The target is a DUF2283 domain-containing protein from an unclassified Candidatus Micrarchaeota archaeon.

Target sequence: MNRMQYDEDSDSLYVTISAKPAYLTAEISPRIGVDVTAEGRPVGVEILEASKVVSDLLQRKVERSEVKRLLCRINEDDAIYLNFTLGSEHAALALPKAYKSPIL

Starting minibinder: MTIDELFRRLAELVEESEPGEFVVEAFRFARAAILRVDPDDRDRRYRRLKRLAGFFKRNGLGEAYSALMDYLKAQ

In silico complex, binder last:
Amino acid sequence: MNRMQYDEDSDSLYVTISAKPAYLTAEISPRIGVDVTAEGRPVGVEILEASKVVSDLLQRKVERSEVKRLLCRINEDDAIYLNFTLGSEHAALALPKAYKSPIL
Amino acid sequence: MTIDELFRRLAELVEESEPGEFVVEAFRFARAAILRVDPDDRDRRYRRLKRLAGFFKRNGLGEAYSALMDYLKAQ
Repeated sequence: MNRMQYDEDSDSLYVTISAKPAYLTAEISPRIGVDVTAEGRPVGVEILEASKVVSDLLQRKVERSEVKRLLCRINEDDAIYLNFTLGSEHAALALPKAYKSPIL
Repeated sequence: MTIDELFRRLAELVEESEPGEFVVEAFRFARAAILRVDPDDRDRRYRRLKRLAGFFKRNGLGEAYSALMDYLKAQ
């Protein structure tokens, strides 16, 4: 349940997928990085400038104080889906499930 | 403070925390990735430094986190 950690000072949001160690981060966009194992399997998602990302998803200004109340559920199917809830508002972010393996 | 001075300080703080092999290797990898950034691509360097700070915080390296955040705020 508590898979999400928000650092208000840096405005960085981390969503944990599994407890396995991360080898490196695959930067899929300037604000979104996916931590992966040496085999390329996702273990976490880091969202920089999270208040701006959430503002874009909800199409309204979302302050850092509101991001602290954000909830996230993860489901994995053909992609990794981050399902955000802020009060009665809902948004989803779909991320690639497979990443190129780091050099081993 | 220069980025080289920053990384010397961060290395000291990581070593003092006596972390497991994973944390040490991840730190070395992150350092290399940050130093490879084109000097003119300051935004990318800043983002990778922020991700390193997040890594420190999640792994209980509070002093390293604080030192890195102080550096970033001075930029």

All structures and binding outcomes here are computational predictions, and none has been measured.

## Mutant 1: F22V, K50N, K57R, K73Y

The binder's Phe22, in helix 2, rests on target Pro21 and Ala22. In helix 3, Lys50 hydrogen-bonds to the Ser10 backbone and Lys57 pairs with Asp7, while Lys73 in helix 4 has no steady partner. The mutant ranks lower than the start. It has no reliable pose, and no single mutation can be blamed.

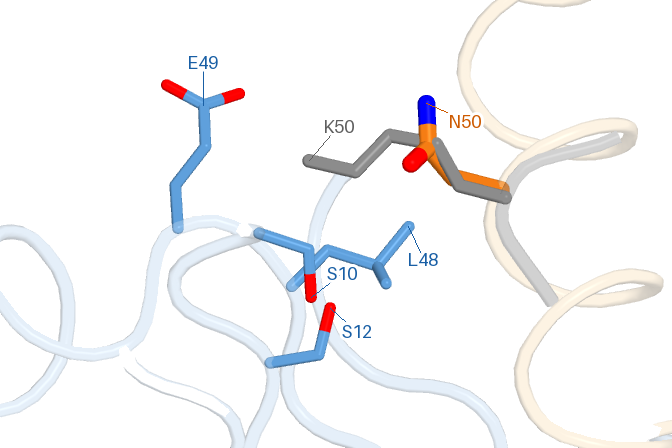
K50N near target Ser10, Leu48 and Glu49, with the old side chain gray, the new one orange and target residues blue. Only one of the repeated predictions is pictured each time, with dashes for its possible hydrogen bonds; some don't hold up in repeat predictions, and the text doesn't count them.

## Mutant 2: F29L

Phe29, in helix 2, lies against target Leu24. With leucine here, predicted affinity is higher, and this becomes the working design. Leu29 meets Tyr23 and Leu104 instead, and binder Lys50 adds packing on Ser10. A smaller hydrophobic side chain may settle more easily here.

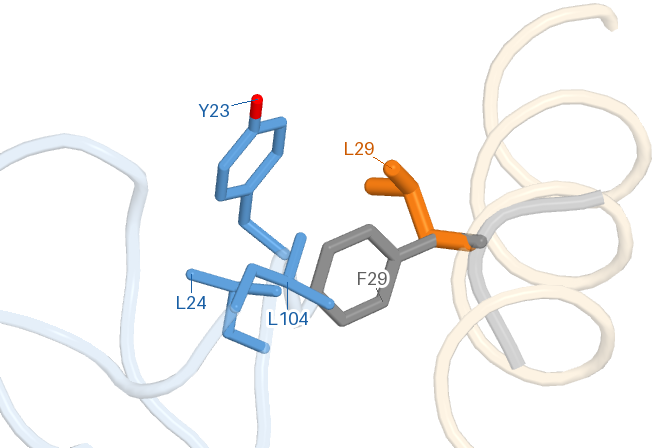
F29L with target Tyr23, Leu24 and Leu104.

## Mutant 3: R44A, R47S

Both arginines sit in helix 3. Arg44 has no steady contact, whereas Arg47 covers target Pro30 and Leu48 and hydrogen-bonds to the Pro30 backbone. The modelled interface deteriorates sharply, leaving no dependable pose. Serine may be too short to cover that patch, though R44A could contribute.

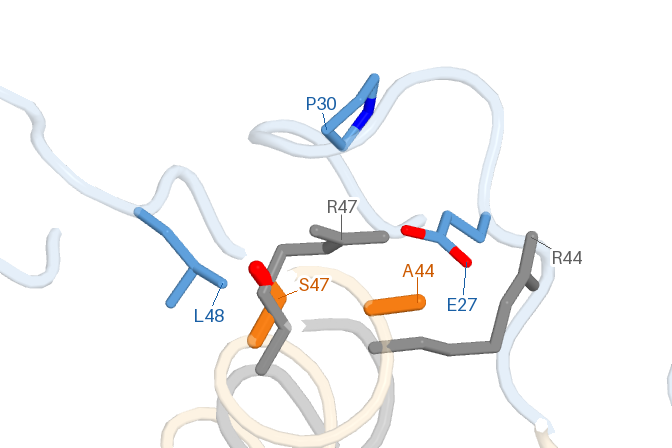
R44A and R47S near target Glu27, Pro30 and Leu48.

## Mutant 4: K50L

Lys50 lies against target Ser10 and hydrogen-bonds to its backbone. The leucine mutant is expected to be a much stronger binder and is carried forward. Leu50 packs against target Leu48, while binder Leu29 loses touch with Leu104. Burying leucine against leucine is probably worth more than the lost hydrogen bond.

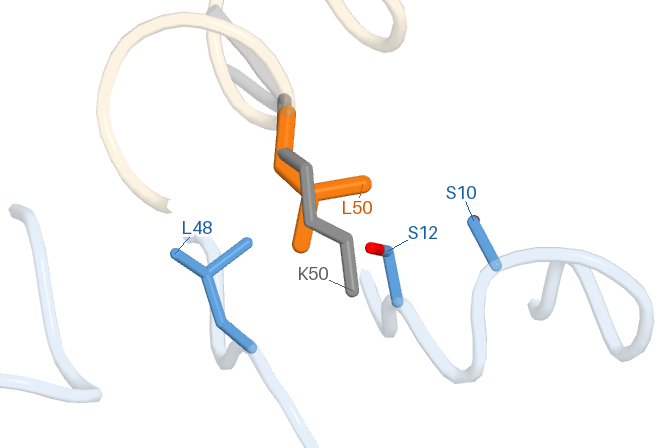
K50L with target Ser10, Ser12 and Leu48.

## Mutant 5: R51D

Arg51, in helix 3, forms salt bridges with target Glu27 and Glu46, hydrogen-bonds to the Glu46 backbone and packs against Glu46 and Leu48. With aspartate, the design ranks far lower and cannot be placed with confidence. A short acid would break both bridges and probably repel the glutamates.

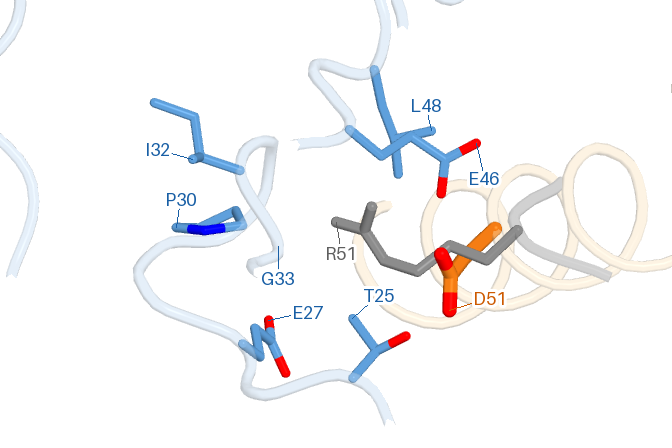
R51D near target Glu27, Glu46 and Leu48.

## Mutant 6: R51Y, Y65R

Here the bridge from Arg51 to Glu27 and Glu46 is replaced together with helix 4's Tyr65, which hydrogen-bonds to target Asp7. Predicted affinity is much lower, and the pose is uncertain. Tyrosine offers the glutamates no positive charge, but either mutation could be responsible.

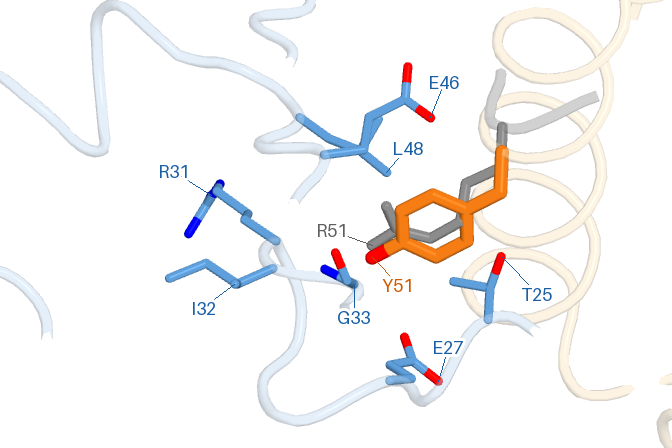
R51Y near target Glu27, Glu46 and Leu48.

## Mutant 7: R51H, K73R

Arg51 is exchanged again, alongside Lys73, which in the working design forms a salt bridge with target Asp9. This mutant is predicted to bind far more weakly, with no convincing pose. K73R preserves charge, so suspicion falls on histidine, which is short and mostly neutral.

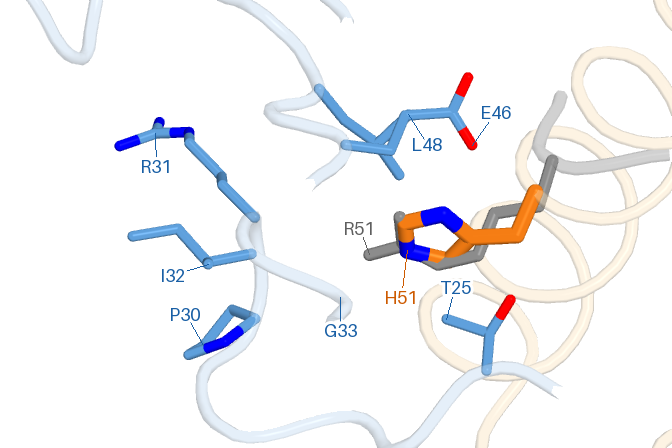
R51H near target Pro30, Glu46 and Leu48.

## Mutant 8: A33R, R48L, R58F, Y65E

Ala33, in helix 2, only grazes target Leu104. In helix 3, Arg48 pairs with Glu27, and Arg58 lies on Tyr14 while bridging Asp35 and Glu46. Tyr65 hydrogen-bonds to Asp7. Together the mutations rank far lower and yield no trustworthy pose. Stripping two arginines from an acidic surface and putting glutamate beside Asp7 are both plausible causes.

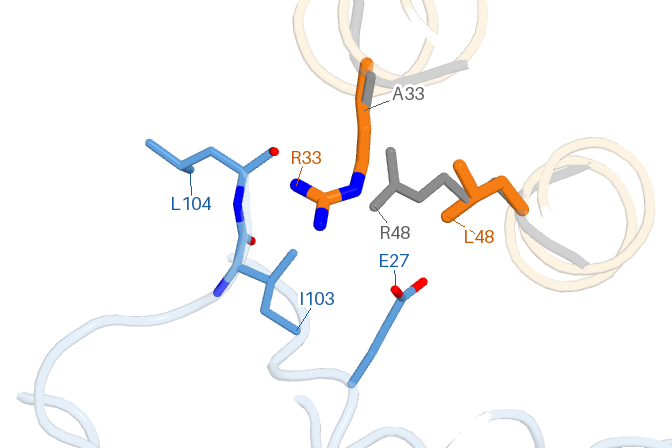
A33R and R48L, laid onto the earlier design's pose, near target Glu27, Ile103 and Leu104.

## Mutant 9: R47I

Arg47 covers target Pro30 and Leu48 and hydrogen-bonds to the Pro30 backbone. Isoleucine leaves predicted affinity essentially unchanged and is not kept. It retains the packing and adds Glu49, while binder Arg51 shifts its backbone hydrogen bond from Glu46 to Pro30. Position 47 seems to need nonpolar bulk more than charge.

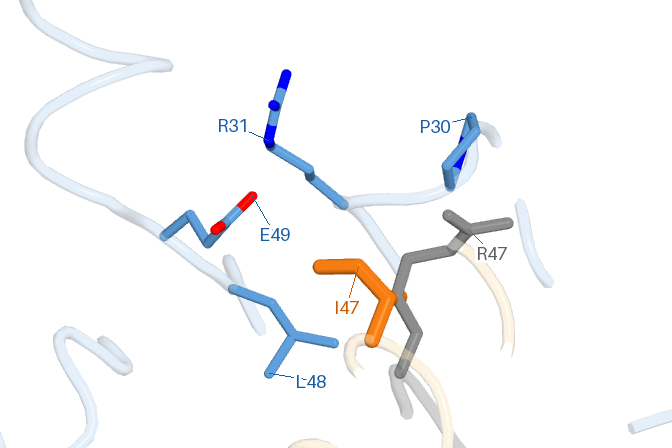
R47I with target Pro30, Arg31, Leu48 and Glu49.

## Mutant 10: Y65L

Tyr65 hydrogen-bonds to target Asp7. The leucine mutant is expected to be a much weaker binder, and its placement becomes unreliable. Leucine cannot make that bond, so the hydroxyl probably matters, although the ring is lost too.

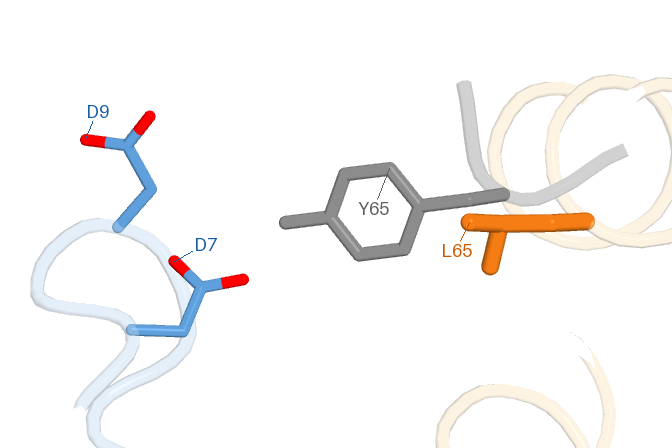
Y65L near target Asp7 and Asp9.

## Mutant 11: E25H, R47L

Glu25, in helix 2, has no steady partner, and Arg47 still sits over target Pro30 and Leu48. The modelled interface improves, and both mutations enter the working design. Leu47 touches Pro30, Arg31, Leu48 and Glu49, binder Leu50 picks up Ser10, and Arg51 again moves its hydrogen bond to Pro30. Leucine may fit the patch well. His25 makes no steady contact, but removing an acid near an acidic target could also help.

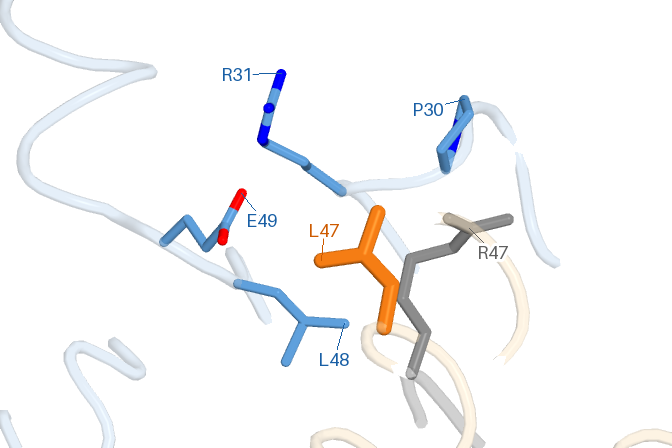
R47L with target Pro30, Arg31, Leu48 and Glu49.

## Mutant 12: K57H, R58V

Lys57 pairs with target Asp7, and Arg58 reaches across Tyr14 to Asp35 and Glu46. With both replaced, predicted affinity is far lower and no clear pose emerges. The likely cost is the loss of their salt bridges, though the two effects cannot be separated.

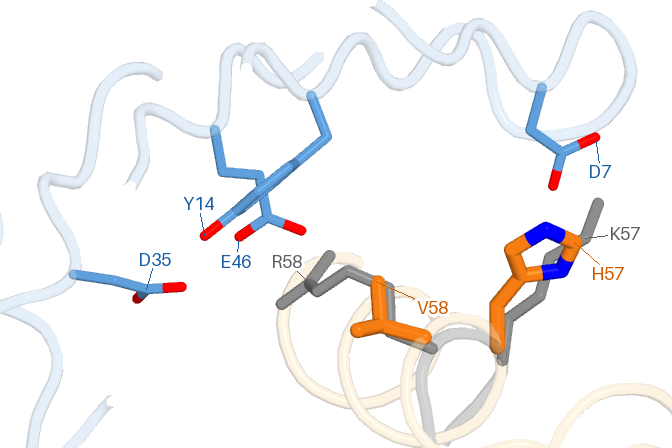
K57H and R58V near target Asp7, Tyr14, Asp35 and Glu46.

## Mutant 13: R36E, L47I, R48K, K57R

Arg36, in helix 2, brushes target Leu104, and Leu47 covers Pro30, Arg31, Leu48 and Glu49. Arg48 and Lys57 pair with Glu27 and Asp7, respectively. This combination is predicted to bind more weakly. Both salt bridges survive, but Ile47 loses Pro30 and Arg31, and Glu36 has no steady partner. Reduced packing or the added negative charge may be responsible.

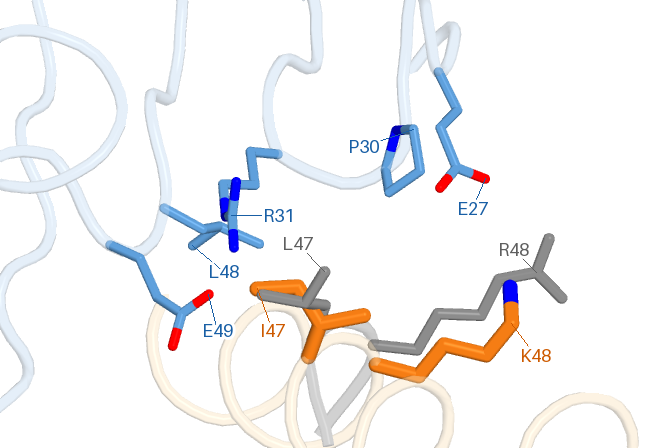
L47I and R48K with target Glu27, Pro30, Arg31, Leu48 and Glu49.

## Mutant 14: F7L, F22E, Y46K, N59S

Phe7 in helix 1 and Asn59 in helix 3 have no steady target contacts. Phe22 now rests on target Ala22 and Tyr23, and Tyr46 in helix 3 just reaches Glu49. The mutant ranks higher, and all four mutations are kept. Lys46 forms a salt bridge with Glu49. Glu22 gives up its contacts, but binder His25 now packs on Tyr23 and hydrogen-bonds to its backbone. Leu7 and Ser59 still lack steady partners. The new contacts may explain the gain, though no mutation is isolated.

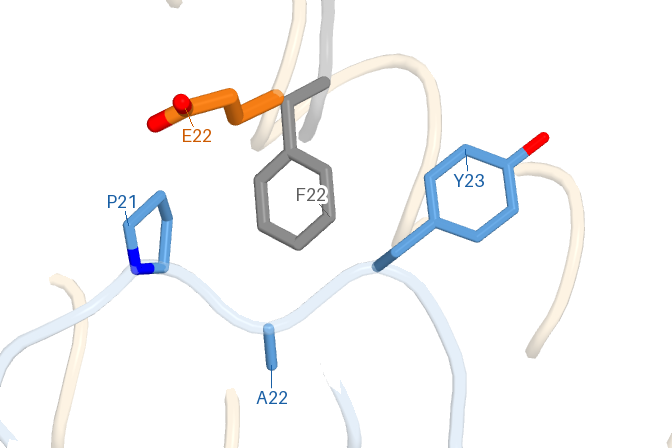
F22E near target Pro21, Ala22 and Tyr23.

## Mutant 15: D38P

Asp38 lies in a binder loop with no steady target contact. The mutant ranks about level with the working design, which stays as it is. Proline finds no partner either, so the loop seems simply to tolerate it.

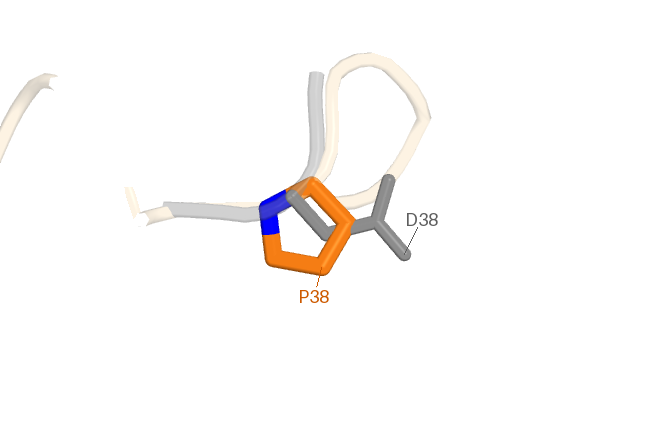
D38P, with no target residue close enough to be drawn.

## Mutant 16: R51E

Arg51 bridges target Glu27 and Glu46, lies on Leu48 and hydrogen-bonds to the Pro30 backbone. With glutamate, the modelled interface deteriorates severely and the pose is no longer credible. Extra length over aspartate brings no rescue, presumably because the charge still opposes both target glutamates.

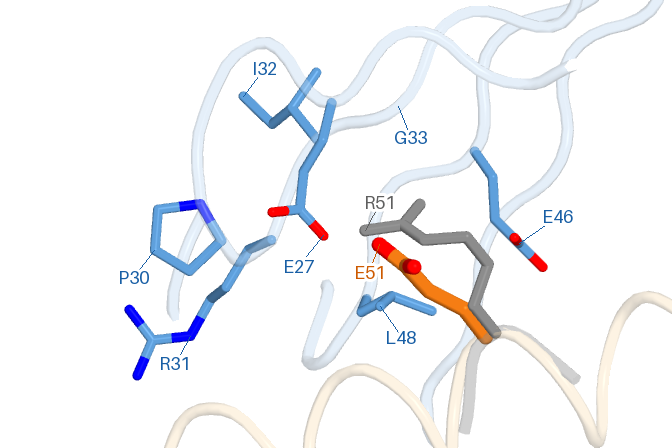
R51E, laid onto the earlier design's pose, near target Glu27, Pro30, Glu46 and Leu48.

## The resulting design

The best design overall is mutant 14, carrying F7L, F22E, E25H, F29L, Y46K, R47L, K50L and N59S. It has a confidently modelled interface and is predicted to bind far more tightly than the start.

Final sequence: MTIDELLRRLAELVEESEPGEEVVHAFRLARAAILRVDPDDRDRRKLRLLRLAGFFKRSGLGEAYSALMDYLKAQ

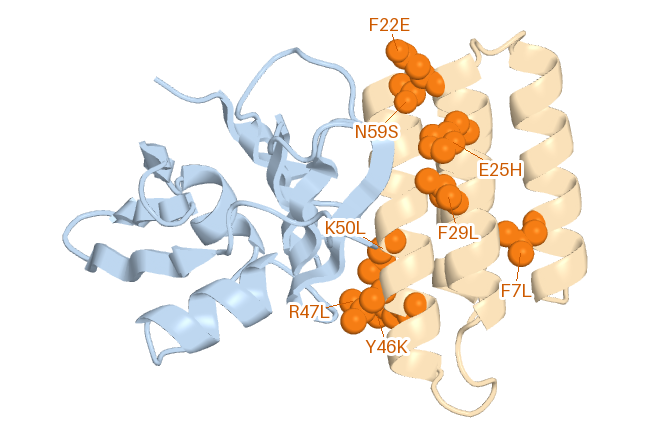
The final complex, with the target pale blue, the binder pale orange and side chains that differ from the start as orange spheres.

## What this target wants

The predictions favor a helix 3 that presents long, positive side chains to the target's acidic strands. Arg51, between target Glu27 and Glu46, is the clearest case, since every mutant replacing it ranks far lower. Arg48 to Glu27, Lys57 to Asp7, Arg58 to Asp35 and Glu46, and Lys46 to Glu49 extend the pattern, although these positions were only changed in combination. In helix 4, the models favor keeping Tyr65 for its hydrogen bond to Asp7.

Beside these charges, the predictions favor aliphatic packing: Leu47 over target Pro30 and Leu48, Leu50 against Ser10 in the final model, and Leu29 against Leu24, with His25 nearby on Tyr23. They argue against acidic or neutral replacements at 51, leucine at 65 and, less certainly, a small polar residue at 47 or loss of the positive charges at 57 and 58.